The target was a cytochrome c domain-containing protein.

Target sequence: MRATSVSLLFLLFASASMAQPPETSERPHANLARVMQAIMFPNSNIIFNVQGQDPAAPKPVYEPGSSAFSWVDWGAGIYTGWEVVENAGIALEEGIDLITKPGRLCTNGRPVPLEQPDFVLGIQRLRAVARAVQEAAREQSQEKVIDITNQLAEACYGCHQVHRIAPRGEANRCVP

Starting minibinder: ESEDDRRFERLLARLRFLFAFFEGPDADEFLEALDDERIQAEVREEMSPFFDRYRKGEITFEELFDEFAELFYRIFRGR

Predicted structure:
């Protein structure tokens, strides 16, 4: 009832607190599907490409006169093939924080199902895979990376089956 | 387990990964078909000449994967 006096007291203390800027980096900028497309897919695809491409193999050499200078090809030459594979593993591991960021929504407006068992298990498996890829890349072991691709596929599929594939239609995805 | 059995499993895993990023009911049905053991058996049987060409160096791994994906989809669609 004496809200005026209490409000003035809170305003004085709130003024001291309001000297600090609020955290604006907490709010997600994209839905889950876009994070999957932008980060998880390209980096997983790099790892799957190890099935047919030796990361240690010499990079293609541009022949003089065959094409103009390419910033893409020059940039691809900066990192070794094994560095690219290790970086893909790093991107998957860091991408987990993007996938699980509080407030992220699925395309249908449902929250990402952070507490659902198959989602939690999928994240645990993905983290283990991402770390295993990084270690295998540091060892420069093509055989280990190839073996890990099965585990990567299972990590993706386990969660996708429950939350993306089995619920028919976009409106039903991300099962609560 | 033969080398071709291991190759088949790796091709299948990669195909599952790729189709998880496709949209639509046809893609969803195909993802379910990737786990159908009868379809897998039919595809495995028909892949033998492509595995042979790959072992001989006549096709690349990317060409082998493209043939696998096309064959799997055709057999699925023909049901």
């Amino acid at each position: 009832m004496r809200a005026t006096s209490v409000s003035l007291l809170f305003l004085l203390f709130a003024s001291a607190s309001m000297a600090q800027p609020p955290e604006t980096s907490e709010r997600p900028h994209a839905n889950l599907a876009r994070v999957m497309q932008a980060i998880m897919f390209p980096n997983s695809n790099i790892i799957f490409n190890v099935q047919g491409q030796d990361p240690a193999a010499p990079k293609p050499v541009y022949e003089p006169g065959s094409s103009a200078f390419s910033w893409v090809d020059w940039g691809a030459g900066i990192y070794t093939g094994w560095e690219v594979v290790e970086n893909a593993g790093i991107a998957l591991e860091e991408g987990i924080d993007l996938i699980t960021k509080p407030g992220r929504l699925c395309t249908n407006g449902r929250p990402v199902p952070l507490e659902q068992p198959d989602f939690v298990l999928g994240i645990q498996r993905l983290r283990a895979v991402a770390r295993a890829v990084q270690e295998a890349a540091r060892e420069q072991s093509q055989e280990k990376v190839i073996d890990i691709t099965n585990q990567l596929a299972e990590a993706c599929y386990g969660c996708h089956q429950v939350h993306r594939i089995a619920p028919r239609g976009e409106a039903n995805r991300c099962v609560p | 387990e033969s080398e071709d059995d291991r190759r088949f499993e790796r091709l299948l895993a990669r195909l599952r990964f790729l189709f998880a990023f496709f949209e639509g009911p046809d893609a969803d049905e195909f993802l379910e078909a990737l786990d159908d053991e009868r379809i897998q058996a039919e595809v495995r049987e028909e892949m033998s000449p492509f595995f042979d060409r790959y072992r001989k160096g006549e096709i690349t791994f990317e060409e082998l994967f493209d043939e696998f994906a096309e064959l799997f989809y055709r057999i699925f669609r023909g049901r």

Every structure and binding outcome here came from computation, not experiment.

## Mutant 1: R10L, A13V, P25A

With R10L, A13V and P25A, the predicted interface was worse than that of the running best, the starting design. In binder helix 1, R10 had packed against target I146 and formed a salt bridge with D147, whereas leucine only grazed that patch. V13 gained packing on target F48 and A153, and position 25 stayed off the interface. The lost charge pair may have outweighed the gain, and all three mutations were dropped.

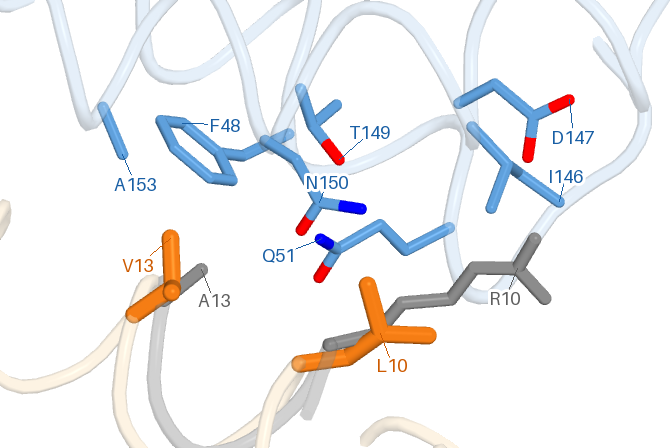
R10L and A13V near target F48, I146, D147 and A153, with old side chains gray, new ones orange and target residues blue. In every panel, a dashed line is a polar contact in that particular model; the description keeps to bonds found in a majority of the models.

## Mutant 2: F61H

F61H probably made no difference to predicted binding. In binder helix 4, histidine lay against target Q51 and G52 as phenylalanine had, suggesting that either flat ring suited this surface. F61 was retained.

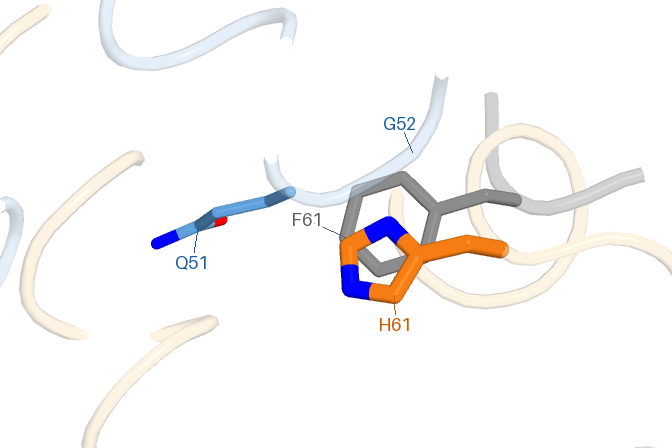
F61H beside target Q51 and G52.

## Mutant 3: R10H

The binder bearing R10H outperformed the running best in the predictions. Histidine kept the packing on target I146, replaced the D147 salt bridge with a hydrogen bond, and added a backbone hydrogen bond to Q51. Binder R6 picked up the salt bridge to target D147, so the two residues apparently shared the work arginine had done. Binder F21 and D28 also gained packing on target H160 and R168, respectively. R10H was carried forward.

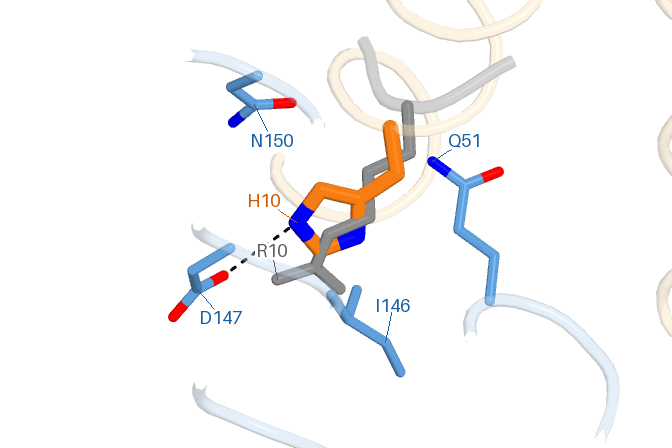
R10H among target Q51, I146, D147 and N150.

## Mutant 4: F21M, E23R, E32Y

Once F21M, E23R and E32Y were introduced, the binder was predicted to hold the target more loosely. M21 still reached target M36 and F41, but lost the ring's contacts with M40 and H160. E23R, in the loop after binder helix 1, removed a salt bridge to target R173. E32Y, in helix 2, packed on target I165 and R168 but gave up the salt bridge to the latter. Losing acids beside this arginine-rich patch plausibly hurt, and the set was discarded.

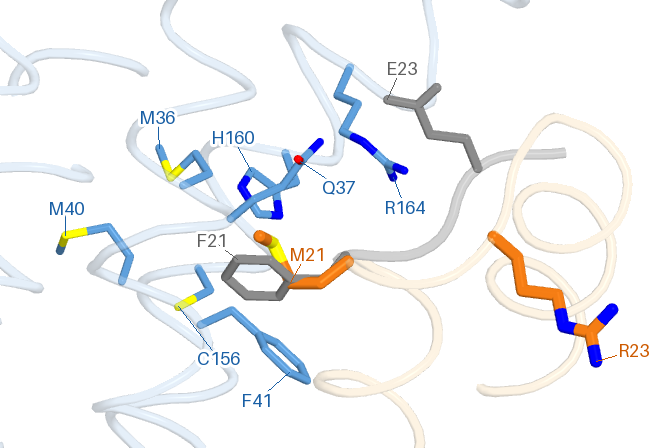
F21M and E23R near target M36, M40, F41, H160 and R164.

## Mutant 5: R6F

R6F was a predicted regression from the running best and was not kept. From binder helix 1, arginine had paired with target E143 and D147, while phenylalanine found no lasting contact. Binder H10 also lost its hydrogen bond to target D147. This acidic patch seemed to offer little to an uncharged ring.

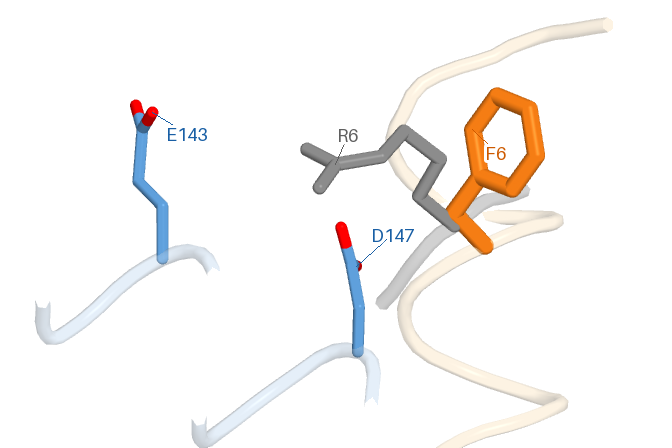
R6F beside target E143 and D147.

## Mutant 6: R14Q

The R14Q mutant was expected to bind far less avidly than the running best. In binder helix 1, R14 had rested on target F48 and Q51 and hydrogen-bonded to N49. Glutamine kept the F48 contact but bonded to Q51 instead, perhaps being too short to reach N49. Binder H10 lost both its hydrogen bonds and F21 left target H160, suggesting a wider disturbance. R14 stayed.

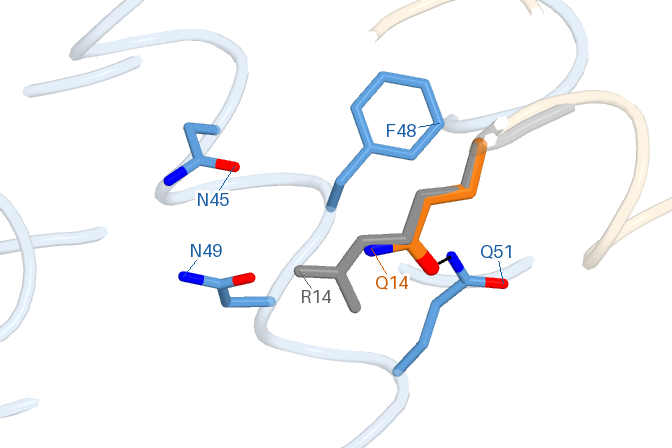
R14Q near target N45, F48, N49 and Q51.

## Mutant 7: E29D

The computed interface for E29D was about equal to that of the running best. In binder helix 2, glutamate had only brushed target R168, whereas aspartate formed a salt bridge with it. The new pair may have added little because binder E32 already engaged that arginine. The mutation was not adopted.

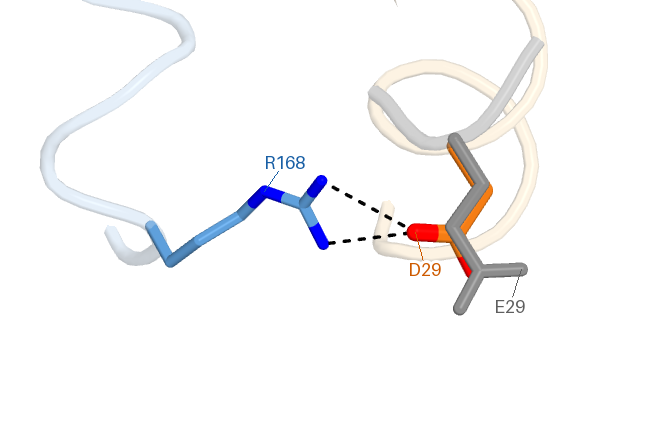
E29D beside target R168.

## Mutant 8: F61L

F61L was predicted to impair binding severely and was rejected. Leucine still touched target Q51 and G52, although binder F21 and D28 lost their packing on target H160 and R168. The local contacts did not explain so large a drop. Since histidine had been tolerated, a flat ring may have fitted over the target's glycine better than a branched side chain.

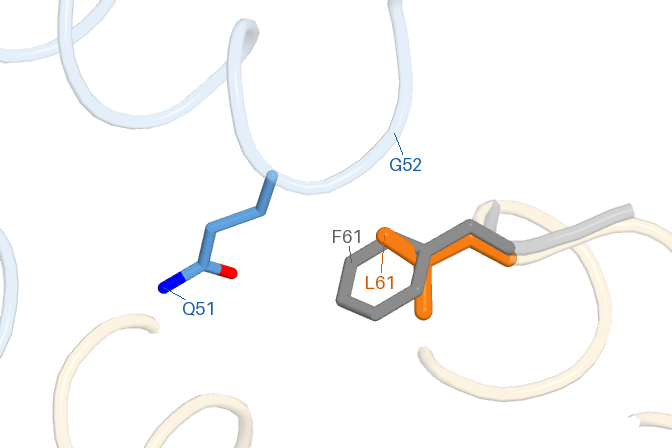
F61L beside target Q51 and G52.

## Mutant 9: R14H, F21Y, E62L

The binder bearing R14H, F21Y and E62L underperformed the running best by a wide predicted margin and was dropped. It could not be placed reliably on the target, so its contacts were unknown. Previously, binder R14 had bonded to target N49, F21 had sat among target M36, M40, F41 and H160, and E62 in helix 4 had bonded to target Q53. No single mutation could be blamed.

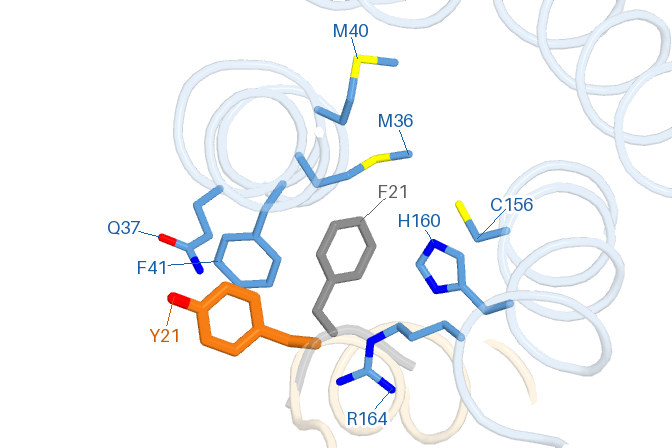
F21Y, laid onto the earlier design's pose, near target M36, M40, F41 and H160.

## Mutant 10: R14M, F21R, E32L

With R14M, F21R and E32L, modelled binding was far looser, and no dependable arrangement of the complex emerged. Methionine lacked the polar tip that had bonded to target N49, arginine introduced charge where F21 had met a largely hydrophobic patch, and leucine could not form a salt bridge with target R168. Any of these might have contributed, and the running best stood.

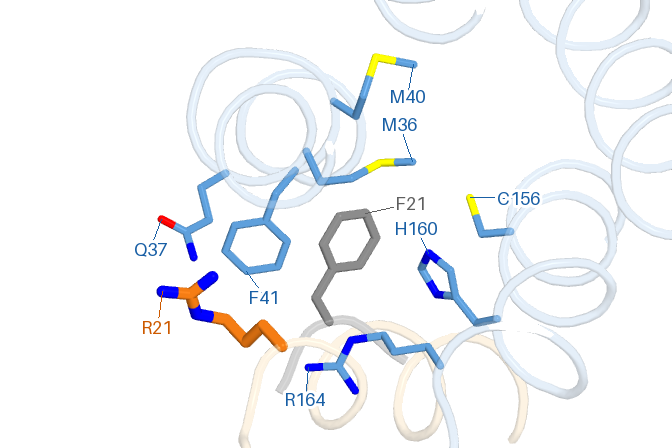
F21R with target M36, M40, F41, H160 and R164.

## Mutant 11: A20M, F21Q, D35H

Together, A20M, F21Q and D35H were a predicted improvement on the running best. Near the end of binder helix 1, A20 had made only backbone hydrogen bonds, to target H160 and R164. Methionine kept the latter and spread across target A153, C156, Y157 and H160. Q21 retained only the contact with target F41, and H35 in helix 2 packed on target Y157 without the aspartate's hydrogen bond. The methionine's packing plausibly offset these losses, though it was never tested alone. All three were carried forward.

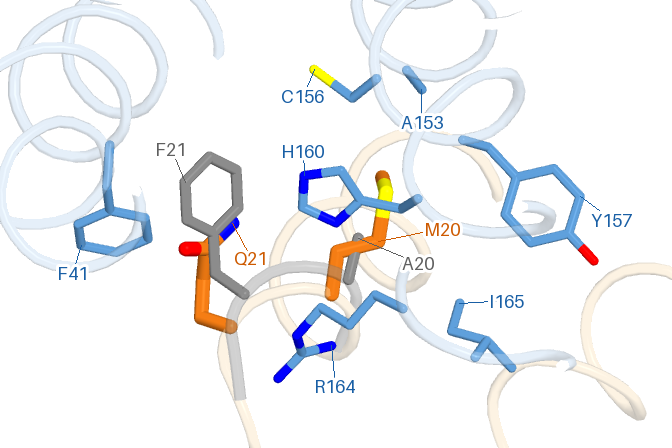
A20M and F21Q near target F41, A153, C156, Y157 and H160.

## Mutant 12: A13L

The A13L mutant was expected to bind less avidly than the running best and was set aside. Leucine kept alanine's contact with target N150 and added E154, but binder E9 came close to that like-charged glutamate. Although binder R14 gained hydrogen bonds, H10 lost both of its own and F17 came off target N45. The extra bulk may have shifted helix 1.

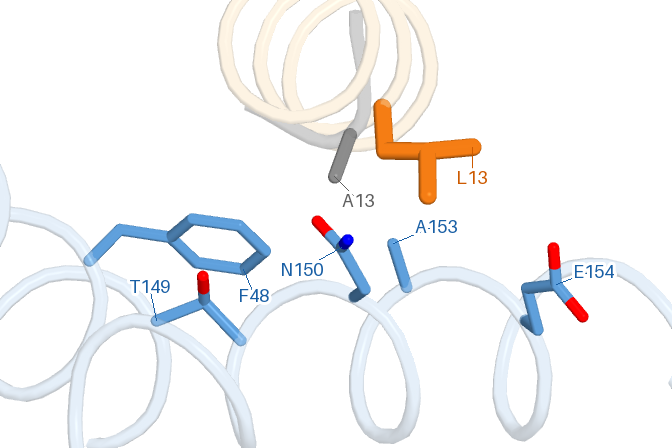
A13L near target F48, N150, A153 and E154.

## Mutant 13: R14K, M20F, E23M

For R14K, M20F and E23M, the predicted interface was far worse than that of the running best, and the binder's placement was too uncertain to assign contacts. Lysine may not have reproduced arginine's bond to target N49, and a rigid ring may not have fitted where M20 lay along target Y157 and H160. E23M also removed the charge that had paired with target R164 and R173. None was kept.

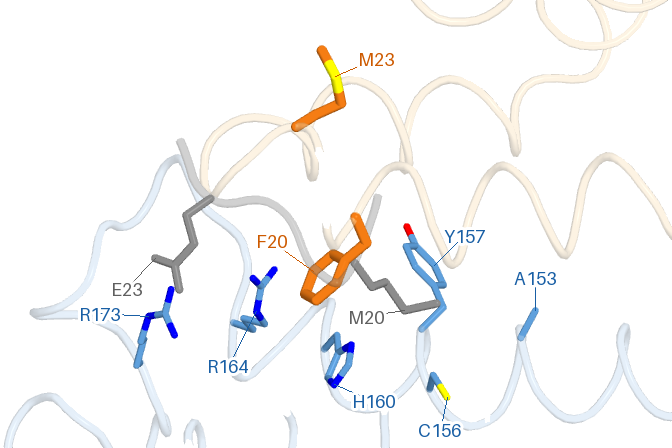
M20F and E23M with target Y157, H160, R164 and R173.

## Mutant 14: R6K, E29D, H35Q

R6K, E29D and H35Q together probably left computed binding unchanged. Lysine only skimmed target E143 and D147, where arginine had formed salt bridges. D29 gained a salt bridge to target R168, and Q35 leaned on target Y157 as histidine had. With packing also gained and lost elsewhere, the changes may have cancelled. The set was not adopted.

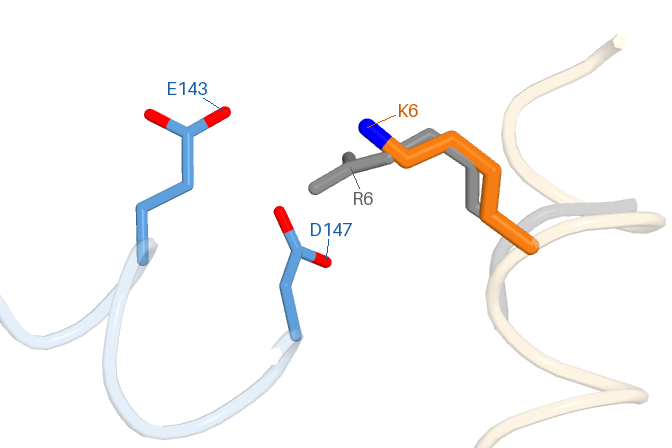
R6K beside target E143 and D147.

## Mutant 15: R14Y, E23D, E32L

The binder bearing R14Y, E23D and E32L was predicted to outperform the running best. Tyrosine preserved arginine's packing on target F48 and Q51 and its hydrogen bond to N49, plausibly because it too combined reach, a flat face and a polar tip. D23 kept the salt bridge to target R164 but not R173, and L32 kept packing on target I165 while losing the bridge to R168. The contacts did not explain the gain or single out a mutation. All three were carried forward.

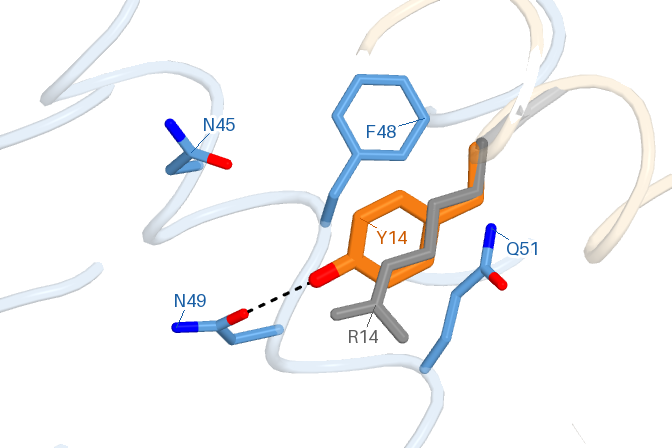
R14Y near target N45, F48, N49 and Q51.

## Mutant 16: E29D, K56N, G78A

Once E29D, K56N and G78A were introduced, the binder was modelled as binding much as before. These positions, in binder helices 2, 3 and 4, made no persistent target contact before or after, which probably explained the result. Binder D23 gained a salt bridge to target R173 without evident benefit. None was retained.

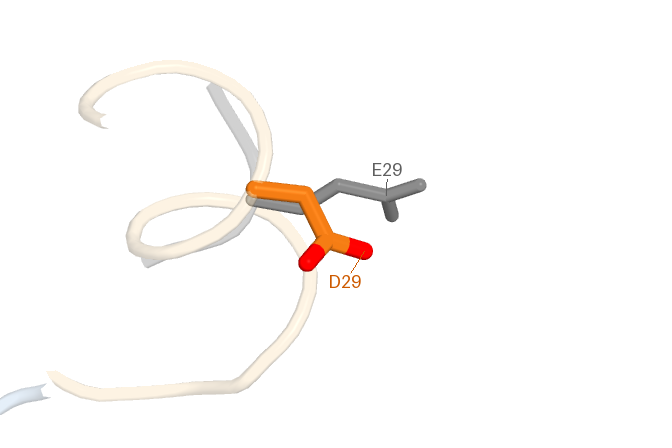
E29D, with no target residue close enough to be drawn.

## Mutant 17: E9D, E29D, Y73E

E9D, E29D and Y73E amounted to a predicted regression from the running best and were dropped. Binder position 9 still only grazed target N150, D29 paired with target R168, and position 73 in helix 4 stayed off the interface. Despite some new contacts elsewhere, binder F61 lost its packing on target Q51 and G52, and binder L31 left target Y157. Y73E might have unsettled helix 4, but no mutant isolated it.

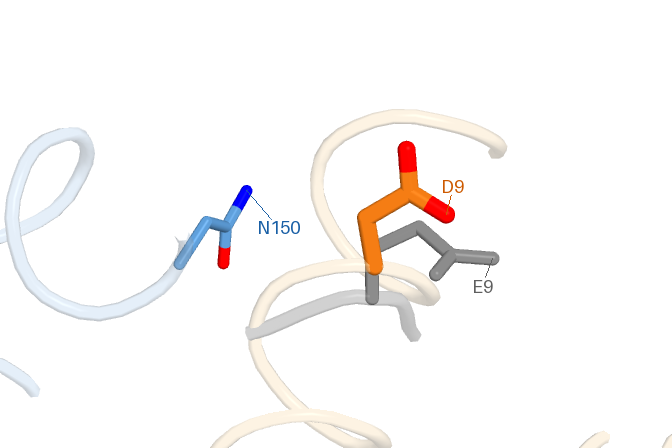
E9D beside target N150.

## The final design

Mutant 15 was the overall best, carrying R10H, R14Y, A20M, F21Q, E23D, E32L and D35H. It was predicted to bind far better than the starting design, with a confidently modelled interface.

Final sequence: ESEDDRRFEHLLAYLRFLFMQFDGPDADEFLLALHDERIQAEVREEMSPFFDRYRKGEITFEELFDEFAELFYRIFRGR

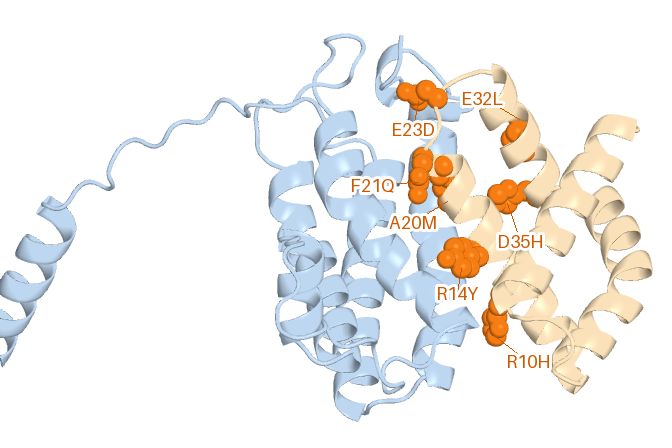
The final complex, with the target pale blue, the binder pale orange and side chains that differ from the start as orange spheres.

## What the predictions favored

Binder helix 1 carried most of the interface. The predictions favored arginine at 6 facing target E143 and D147, histidine at 10 reaching target Q51, I146 and D147, and a small residue at 13. Position 14 suited tyrosine or arginine, both covering target F48 and Q51 while bonding to N49. Binder F17, never mutated, lay across target F41, S44, N45 and F48. Methionine at 20 covered the target surface from A153 to H160, though it arrived with other mutations.

Beyond that helix, the favored design met target R164 with the backbones of binder M20 and F22 and an acid at 23. Binder D28, L31, L32 and H35 covered target Y157 and I165, and a flat ring at 61 rested on target Q51 and G52.

The predictions argued against phenylalanine at binder position 6, leucine at 13, and especially glutamine at 14 or leucine at 61. Extra salt bridges to target R168 or R173 brought no clear reward, so preserving the packing and hydrogen bonds around target F48 to G52 appeared to matter more.